The target is a DUF6457 domain-containing protein from Brachybacterium.

Target sequence: MPRKDDPVTMATLRSFNAAMSAHLGMPQEVDDEVTEMYLALTGAVASEIVRPAAPFAGLFAGWLVGSGKAESLEDAAVMVAEAMRSVEFERPAEGEGPAENEGPAEGEER

Starting antibody Fv, numbered sequentially along each chain: VH: EVQLVESGGGLVQPGGSLRLSCAASGFNILDYSLHWVRQSPGKGLEWVARIVPLILYTRYADSVKGRFTISADTSKNTAYLQMNSLRAEDTAIYYCSRDISLTQYALAYWGQGTLVTVSS VL: DIQMTQSPILLSASVGDRVTITCRASQDISNNLAWYQQRTNGSPRLLIYSASNLQSGVPSRFSGSRSGTDFTLTISSLQPEDEADYYCQQGKSFPLTFGAGTKVEIK

Modelled complex:
């Protein structure tokens, strides 16, 4: 599969972002600079939190712009980056849990 | 002990180029934003540029757009200001500074500055 | 761009005096106002952020206040080491902009 730095992949992404932002009537176009910024933001979220969190960085940023809390996509990205570093949340330790107590030994007859 | 140390200032002719460095210590520049601010007798304090290395965010004053480029090397914990097409009005002491946070734009820490003189 | 109009340009006072410096923003900036001190041959030093919050390590004789778009830096009892230039700066929007400065001299 093509990697993120593959020229065809990146050209496709930039074309998709420009077309989507125009189609949706966004007051701010998702241009090459915004694209690179959000790739960097989602990469930071993926590495510092967990990979599945990456798309939610975009969700939070979109809400910040849509609600008027951020005046641009760039400002929203900065707000999410700061929030990612300052928010406190539970991180379960590896190996904790009831896995040993919830094995299939409780299985039902069928 | 947060420290910022600027270097790279000097005398340069109009149209020339110069690269300033801002070596940071006591914090990781990946976690903050850095600014360049310049000071001259005629214009006082003037904000020049900002970088947020974590997300590749950059911003410039209109007076320097297209001529100056702010960048960072996080492995060296250092920010840079590449200044091209220099003009006499760019003559100033250039400070590197760090804001309090990514969303509060009060400049909590300043280096000692580096002098740039653009003169024929 | 948001313009910051600072007054007075020059202030001469005696040790122990109460000193006030004012700064007016050309539009609403909420509480996004910082104050800086710059001694001769020194770099700017942050005194106040968010209009009224004292930066760590700054003496308690410094305070800031806001009334609409008017902001005030107060030194309750001027000390010899307070002889310096003082600048306000708005942090509401880019470009960040500074006042022209107030020189405080000891009589």
């Amino acid at each position: 599969m093509p990697r993120k730095d593959d020229p065809v992949t990146m050209a496709t992404l930039r074309s998709f972002n420009a077309a989507m932002s125009a189609h949706l009537g966004m007051p701010q176009e998702v241009d090459d600079e915004v694209t690179e910024m959000y790739l960097a933001l989602t990469g930071a979220v993926a590495s510092e939190i967990v990979r599945p969190a990456a798309p939610f960085a975009g969700l939070f940023a979109g809400w910040l712009v849509g609600s008027g809390k951020a005046e641009s996509l760039e400002d929203a990205a900065v707000m999410v980056a700061e929030a990612m570093r300052s928010v406190e949340f539970e991180r379960p330790a590896e190996g904790e849990g009831p896995a040993e107590n919830e094995g299939p030994a409780e299985g039902e007859e069928r | 002990e947060v420290q910022l140390v600027e270097s790279g200032g000097g005398l340069v002719q109009p149209g020339g180029s110069l690269r300033l460095s801002c070596a940071a210590s006591g914090f990781n520049i990946l976690d903050y934003s850095l600014h360049w601010v310049r000071q001259s007798p005629g214009k006082g304090l003037e904000w020049v540029a900002r970088i947020v290395p974590l997300i590749l965010y950059t911003r410039y004053a209109d007076s320097v757009k297209g001529r100056f480029t702010i960048s960072a090397d996080t492995s060296k914990n250092t920010a840079y200001l590449q200044m091209n097409s220099l003009r006499a009005e760019d003559t100033a002491i250039y400070y590197c500074s760090r804001d309090i946070s990514l969303t509060q734009y009060a400049l909590a820490y300043w280096g000692q500055g580096t002098l740039v003189t653009v003169s024929s | 761009d948001i313009q910051m109009t600072q007054s007075p340009i020059l202030l001469s006072a005696s040790v122990g005096d109460r000193v006030t410096i004012t700064c007016r923003a050309s539009q609403d900036i909420s509480n996004n106002l910082a104050w800086y001190q710059q001694r001769t041959n020194g770099s700017p030093r942050l005194l106040i952020y968010s209009a009224s919050n004292l930066q760590s390590g700054v003496p308690s004789r410094f305070s800031g206040s806001r009334s609409g778009t008017d902001f005030t830096l107060t030194i309750s009892s001027l000390q010899p080491e307070d002889e310096a230039d003082y600048y306000c700066q708005q942090g509401k929007s880019f470009p960040l902009t500074f006042g022209a400065g107030t020189k405080v001299e000891i009589k």

All structures here, and all effects on binding, are computational judgments of a modelled interface rather than measurements.

## Mutant 1

What do VH D31Y, L56Y and L102A, one in each heavy-chain CDR, do to the starting design?

Prediction: They diminish binding, and the mutant cannot be placed reliably. VH D31 had formed a salt bridge with target R85, while VH L56 lay against target A40 and VH L102 against target A81 and E82. Losing a charge pair and shortening a packed side chain could both be costly.

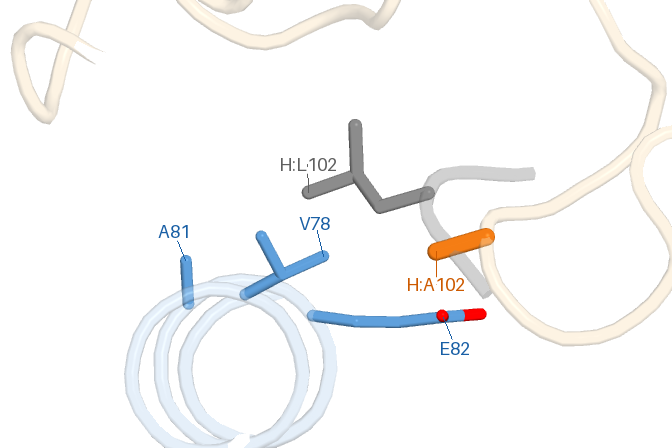
VH L102A on the earlier pose, near target V78, A81 and E82, with the old side chain gray, the new one orange and target residues blue. Each close-up shows one of several predicted models, with close polar atoms joined by dashes; a bond that most other predictions lack is treated as absent in the text.

## Mutant 2

How does pairing VH Q104P in CDR-H3 with VL N32K in CDR-L1 affect binding?

Prediction: The pair is computed to be unfavorable. Neither original residue holds a steady contact and the new pose is uncertain, so contacts offer no explanation.

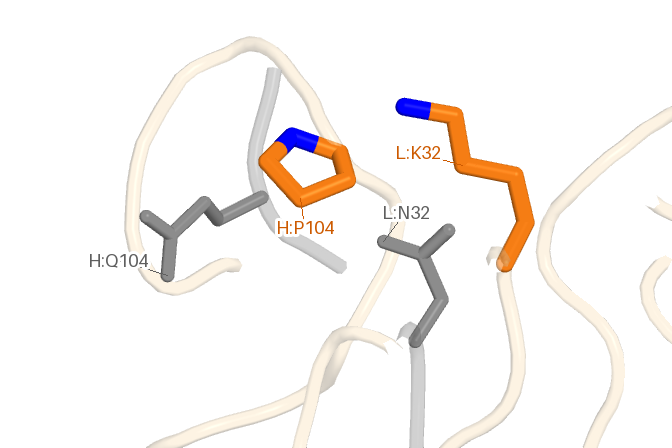
VL N32K and VH Q104P, with no target residue close enough to draw.

## Mutant 3

What if VH Q104P comes with VH Y57L in CDR-H2?

Prediction: Binding weakens sharply, with no dependable pose. VH Y57 had covered target M37, E74 and V78, and the smaller leucine may not fill that space in this setting.

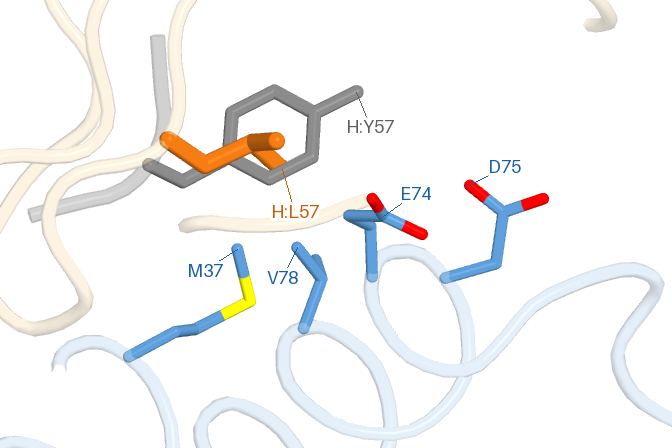
VH Y57L with target M37, E74, D75 and V78.

## Mutant 4

How do VH I55V and T58S in CDR-H2 fare alongside VH L102Y?

Prediction: This set weakens binding and leaves the pose unresolved. VH I55 had nestled among target M37, L41, A77 and V78, a nonpolar patch that valine may fill less well. VH T58 only grazed target E33, and tyrosine may be awkward where VH L102 met the helix.

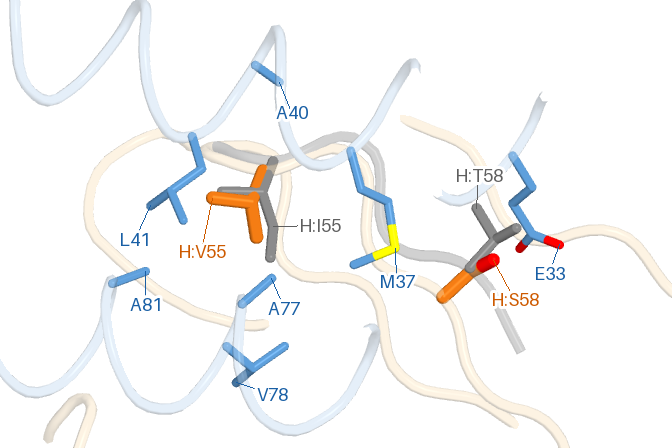
VH I55V and T58S near target E33, M37, L41, A77 and V78.

## Mutant 5

What follows from VH L30R in CDR-H1 together with VH L56Q?

Prediction: Binding is essentially unchanged, so the starting design remains the current lead. VH L30 had brushed target R85; the arginine forms a salt bridge with target E48. VH Q56 rests on target A40, as leucine did. However, VH D31 now approaches the like-charged E48, and VH T103 trades its hydrogen bonds to target E82 for packing on V78. Gains and losses may cancel.

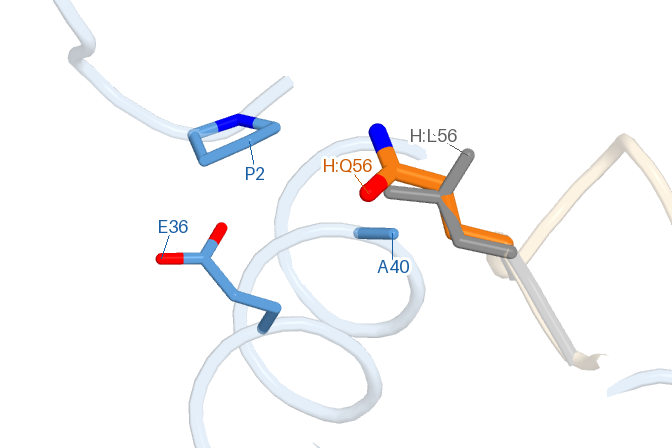
VH L56Q with target P2, E36 and A40.

## Mutant 6

What happens with VH L102R and T103M, neighbors in CDR-H3?

Prediction: The substitutions are unfavorable, and no clear pose emerges. Both original residues packed against target E82, and VH T103 also hydrogen-bonded to it. Methionine has no hydroxyl, and the longer side chains may fit poorly despite arginine's complementary charge.

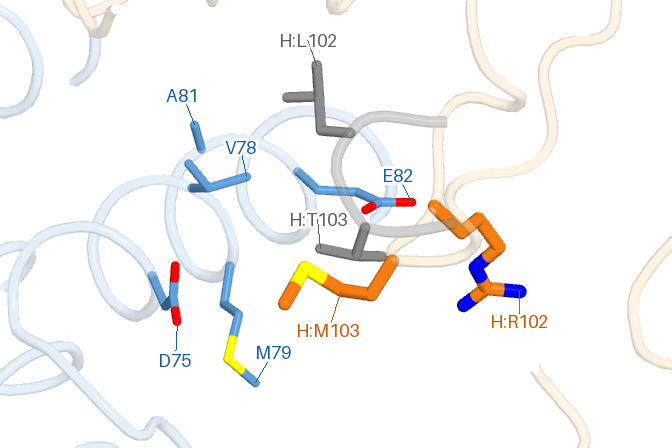
VH L102R and T103M on the earlier pose, near target D75, V78, M79, A81 and E82.

## Mutant 7

Where do VH I55Y, S101Y and T103A take the design?

Prediction: They greatly diminish binding, leaving its geometry uncertain. VH S101 and T103 had both hydrogen-bonded to target E82. Replacing them while putting a large ring into the nonpolar seat of VH I55 may disturb two attachment points at once.

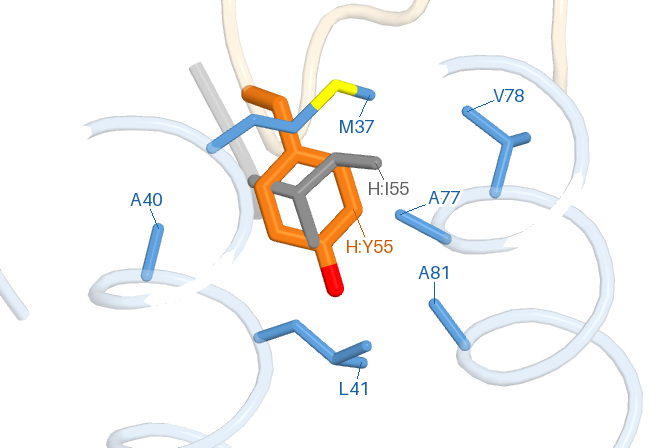
VH I55Y with target M37, A40, L41, A77, V78 and A81.

## Mutant 8

What is the effect of combining VH S101L with VL N32K?

Prediction: The combination boosts binding and becomes the current lead. VH L101 packs against target E82 where serine had made a hydrogen bond, a reminder that glutamate also offers a hydrocarbon stem. VL K32 has no steady contact. Elsewhere, VH V52 and T103 gain packing on target V78, and VH I55 on A40, so broader packing may explain the gain.

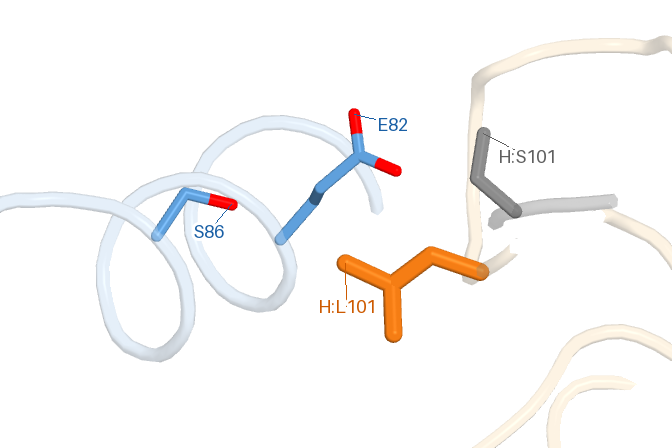
VH S101L with target E82 and S86.

## Mutant 9

How does the current lead respond to VH L56V, Y57L and Q104P?

Prediction: Binding strengthens, and all three are carried forward. VH V56 gives up leucine's contact with target A40. VH L57 keeps target M37 and E74 but loses V78 and a hydrogen bond to D75. VH P104 packs on target V78, replacing the hydrogen bond to E82 that glutamine made in the previous lead.

The pose shifts: VH S33 now hydrogen-bonds to target E82 and VH L30 packs on R85, while VH I55 leaves M37, A77 and V78. Two of these substitutions fared badly in mutant 3, so their effect seems to depend on the surrounding sequence.

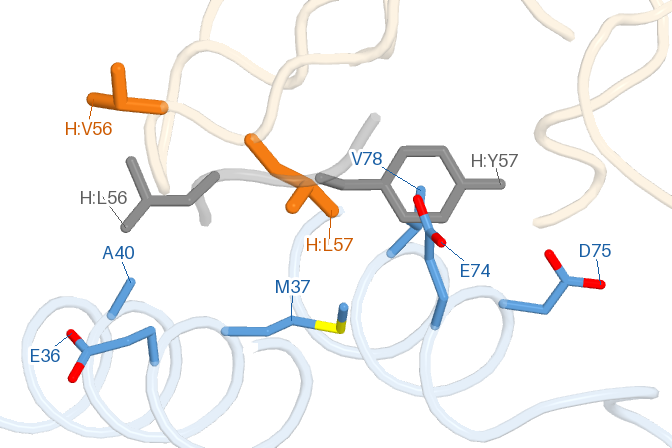
VH Y57L and L56V near target M37, A40, E74, D75 and V78.

## Mutant 10

What comes of VH L30G plus the reversions VH L101S and VL K32N?

Prediction: Binding falls steeply, and the pose is no longer well defined. In the current lead, VH L30 packs on target R85, VH L101 on E82 and S86, and VL K32 on E71. Shorter side chains probably cannot supply that packing.

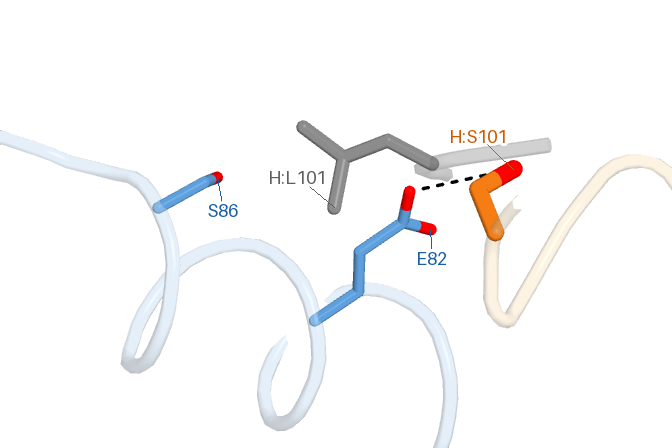
VH L101S with target E82 and S86.

## Mutant 11

What do VH S33V in CDR-H1 and VH I100F in CDR-H3 change?

Prediction: They are strongly unfavorable. VH V33 still touches target E82 but loses serine's hydrogen bonds, a likely cost. VH F100 only skims E82, as isoleucine did. VH Y105 gains a hydrogen bond to target D75, but the VH R59 salt bridge to target E33 disappears, as does packing by VH L101 on S86 and VH P104 on V78.

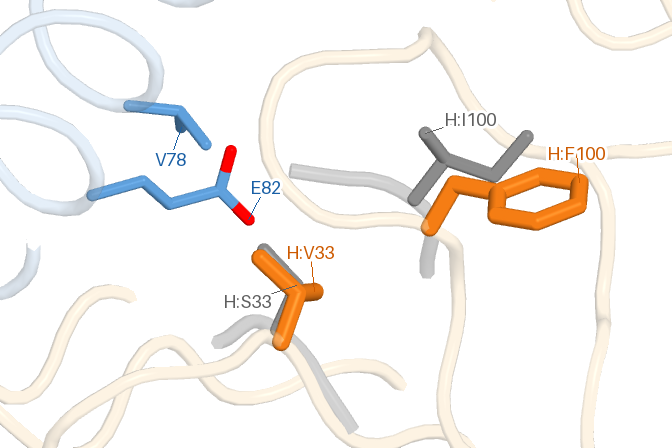
VH S33V and I100F near target V78 and E82.

## Mutant 12

How does the interface take VH N28W in CDR-H1 with VH L57R?

Prediction: Binding is much weaker, with no trustworthy pose. VH N28 had only glanced off target R85, whereas VH L57 packed on M37 and E74. A charged group may suit the methionine surface poorly, though the tryptophan could also be responsible.

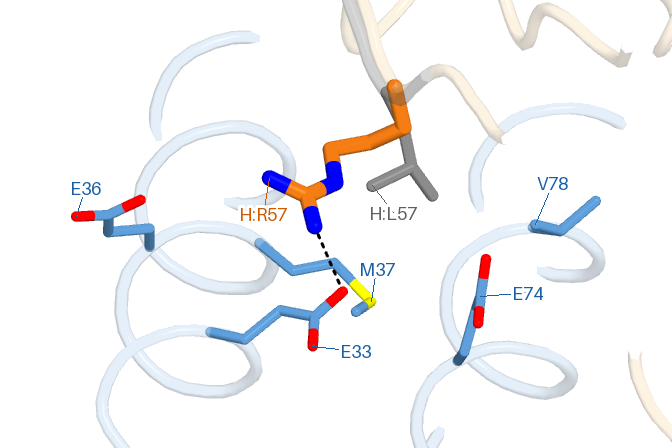
VH L57R with target E33, E36, M37, E74 and V78.

## Mutant 13

What happens when VH L101D and VL K32D introduce two aspartates?

Prediction: They weaken binding severely, and the complex has no settled arrangement. The replaced residues lay against target E82 and E71, respectively, so repulsion between acids probably compounds the lost packing.

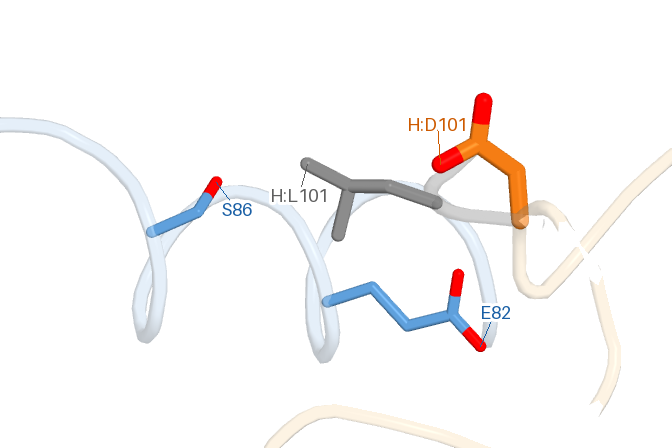
VH L101D on the earlier pose, beside target E82 and S86.

## Mutant 14

What results from removing two charges with VH R50L in CDR-H2 and VH D99G in CDR-H3?

Prediction: Binding is heavily diminished and the pose becomes doubtful. VH R50 had formed a salt bridge with target E74, while VH D99 sat near the like-charged E82. Any relief from repulsion may be outweighed by the lost bridge or a looser loop.

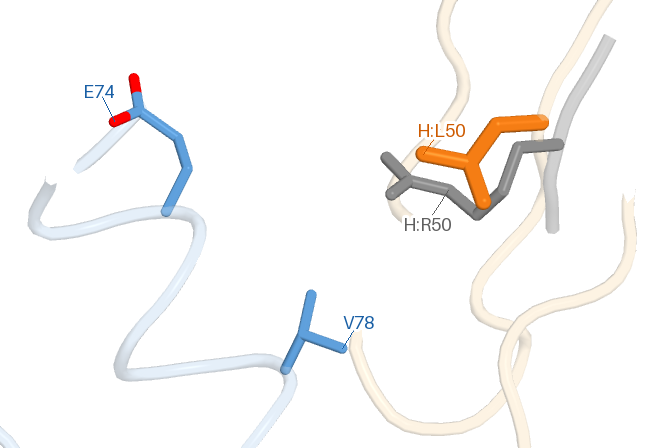
VH R50L with target E74 and V78.

## Mutant 15

How do VH D31F, S33D and V52L act together?

Prediction: The trio is highly unfavorable. VH F31 packs on target E48 and R85 but cannot keep the salt bridge to R85. VH D33 loses the hydrogen bonds to target E82, an acid it would tend to repel, and VH L52 only grazes V78, where valine packed. The pose moves, taking VH L30 off target R85 and VH L54 off M84 and R85.

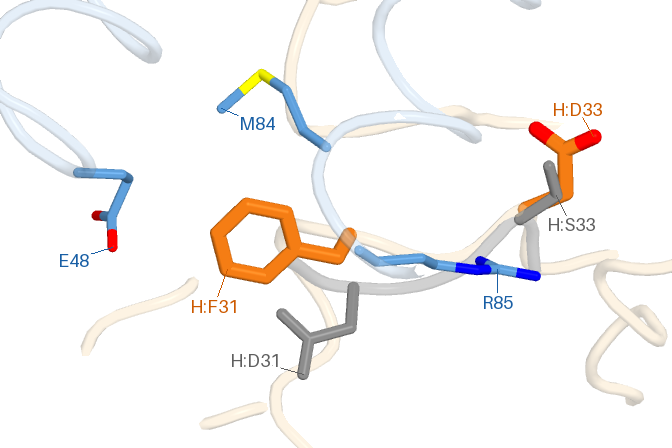
VH D31F and S33D near target E48, M84 and R85, with the old binder laid onto the new pose.

## Mutant 16

What does VH L30I do in company with VH L102P?

Prediction: Together they greatly weaken binding. VH I30 preserves the packing on target R85. VH L102 had packed on target M79, E82 and A83 and made a backbone hydrogen bond to E82; proline, which lacks an amide hydrogen, merely brushes M79. That loss is the likelier cause. VH L101 and P104 also lose packing, and new contacts from VH I55 to target A81 and VH Y105 to D75 do not appear to compensate.

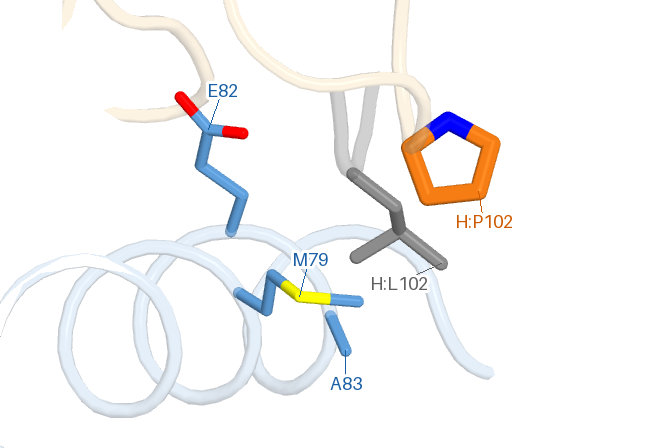
VH L102P with target M79, E82 and A83.

## Mutant 17

What about VH T103V and Y105N, both in CDR-H3?

Prediction: They boost binding and join the current lead. VH T103 had only a faint contact with target E82 by now, and valine has no steady one. VH N105 lightly touches target D75, where tyrosine had no lasting contact, and VH P104 moves its packing from V78 to D75. The loop may sit better, but these small changes do not clearly explain the gain.

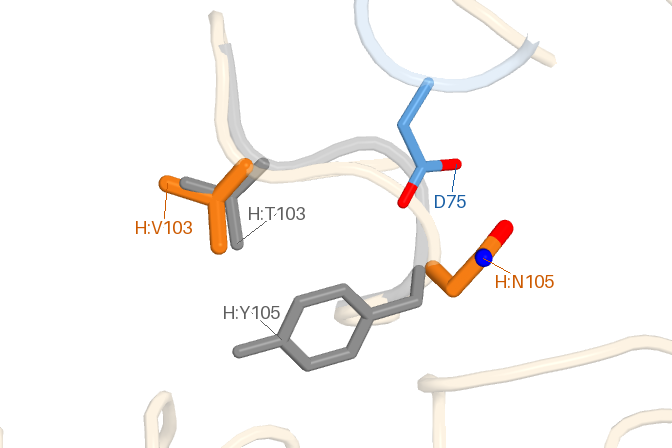
VH T103V and Y105N near target D75.

## Mutant 18

What is the outcome of VH P104I with VL F94K in CDR-L3?

Prediction: Binding drops sharply, and no convincing pose is found. VH P104 had packed on target D75 and M79, while VL F94 scarcely reached E74. Proline's rigidity may help shape the loop in this lead, although the lysine's share is unknown.

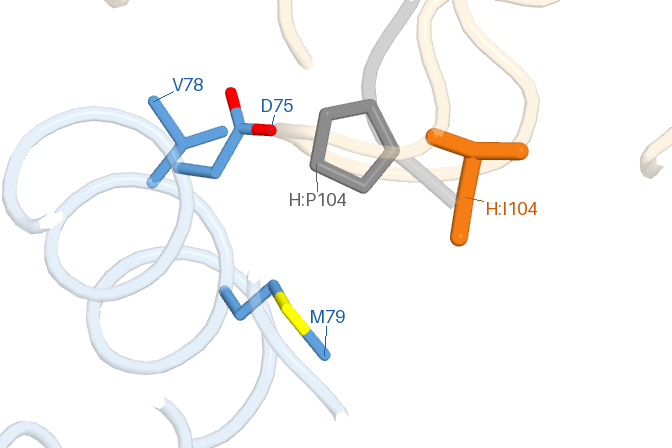
VH P104I on the earlier pose, near target D75, V78 and M79.

## The resulting design

Mutant 17 is the best overall, carrying VH L56V, Y57L, S101L, T103V, Q104P and Y105N, plus VL N32K. Its predicted binding is far stronger than that of the starting design, with moderate confidence in the modelled interface.

Final sequence: VH: EVQLVESGGGLVQPGGSLRLSCAASGFNILDYSLHWVRQSPGKGLEWVARIVPLIVLTRYADSVKGRFTISADTSKNTAYLQMNSLRAEDTAIYYCSRDILLVPNALAYWGQGTLVTVSS VL: DIQMTQSPILLSASVGDRVTITCRASQDISNKLAWYQQRTNGSPRLLIYSASNLQSGVPSRFSGSRSGTDFTLTISSLQPEDEADYYCQQGKSFPLTFGAGTKVEIK

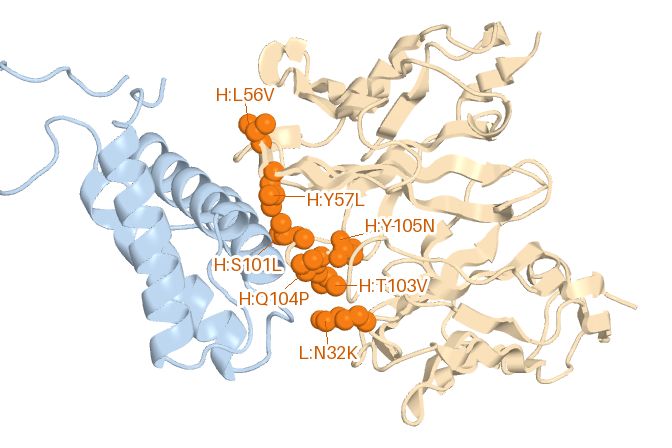
The final complex, with the target pale blue, the binder pale orange and the side chains that differ from the start as orange spheres.

## What this target wants

The predictions favor nonpolar packing along the target's helix from E74 to S86, supplied by VH V52, L101, L102 and P104. VH L54, I55 and L57 extend that packing to target M37, A40, L41 and A44. Target E82 is central, taking hydrogen bonds from the small, polar VH S33 and the backbone of VH L102.

Complementary charges complete the modelled interface. VH D31 pairs with target R85, beside the packing of VH L30. VH R50 and R59 pair with target E74, and R59 also with E33. VL K92 pairs with target E71, which VL K32 packs against.

The predictions argue against adding acids near target E82 or E71, removing the salt bridges of VH D31 or R50, and replacing VH S33, I55 or L102 with the residues tried here. Every mutant combines substitutions, so these preferences are inferences, and a substitution that is unfavorable in one sequence can belong to a favorable set in another.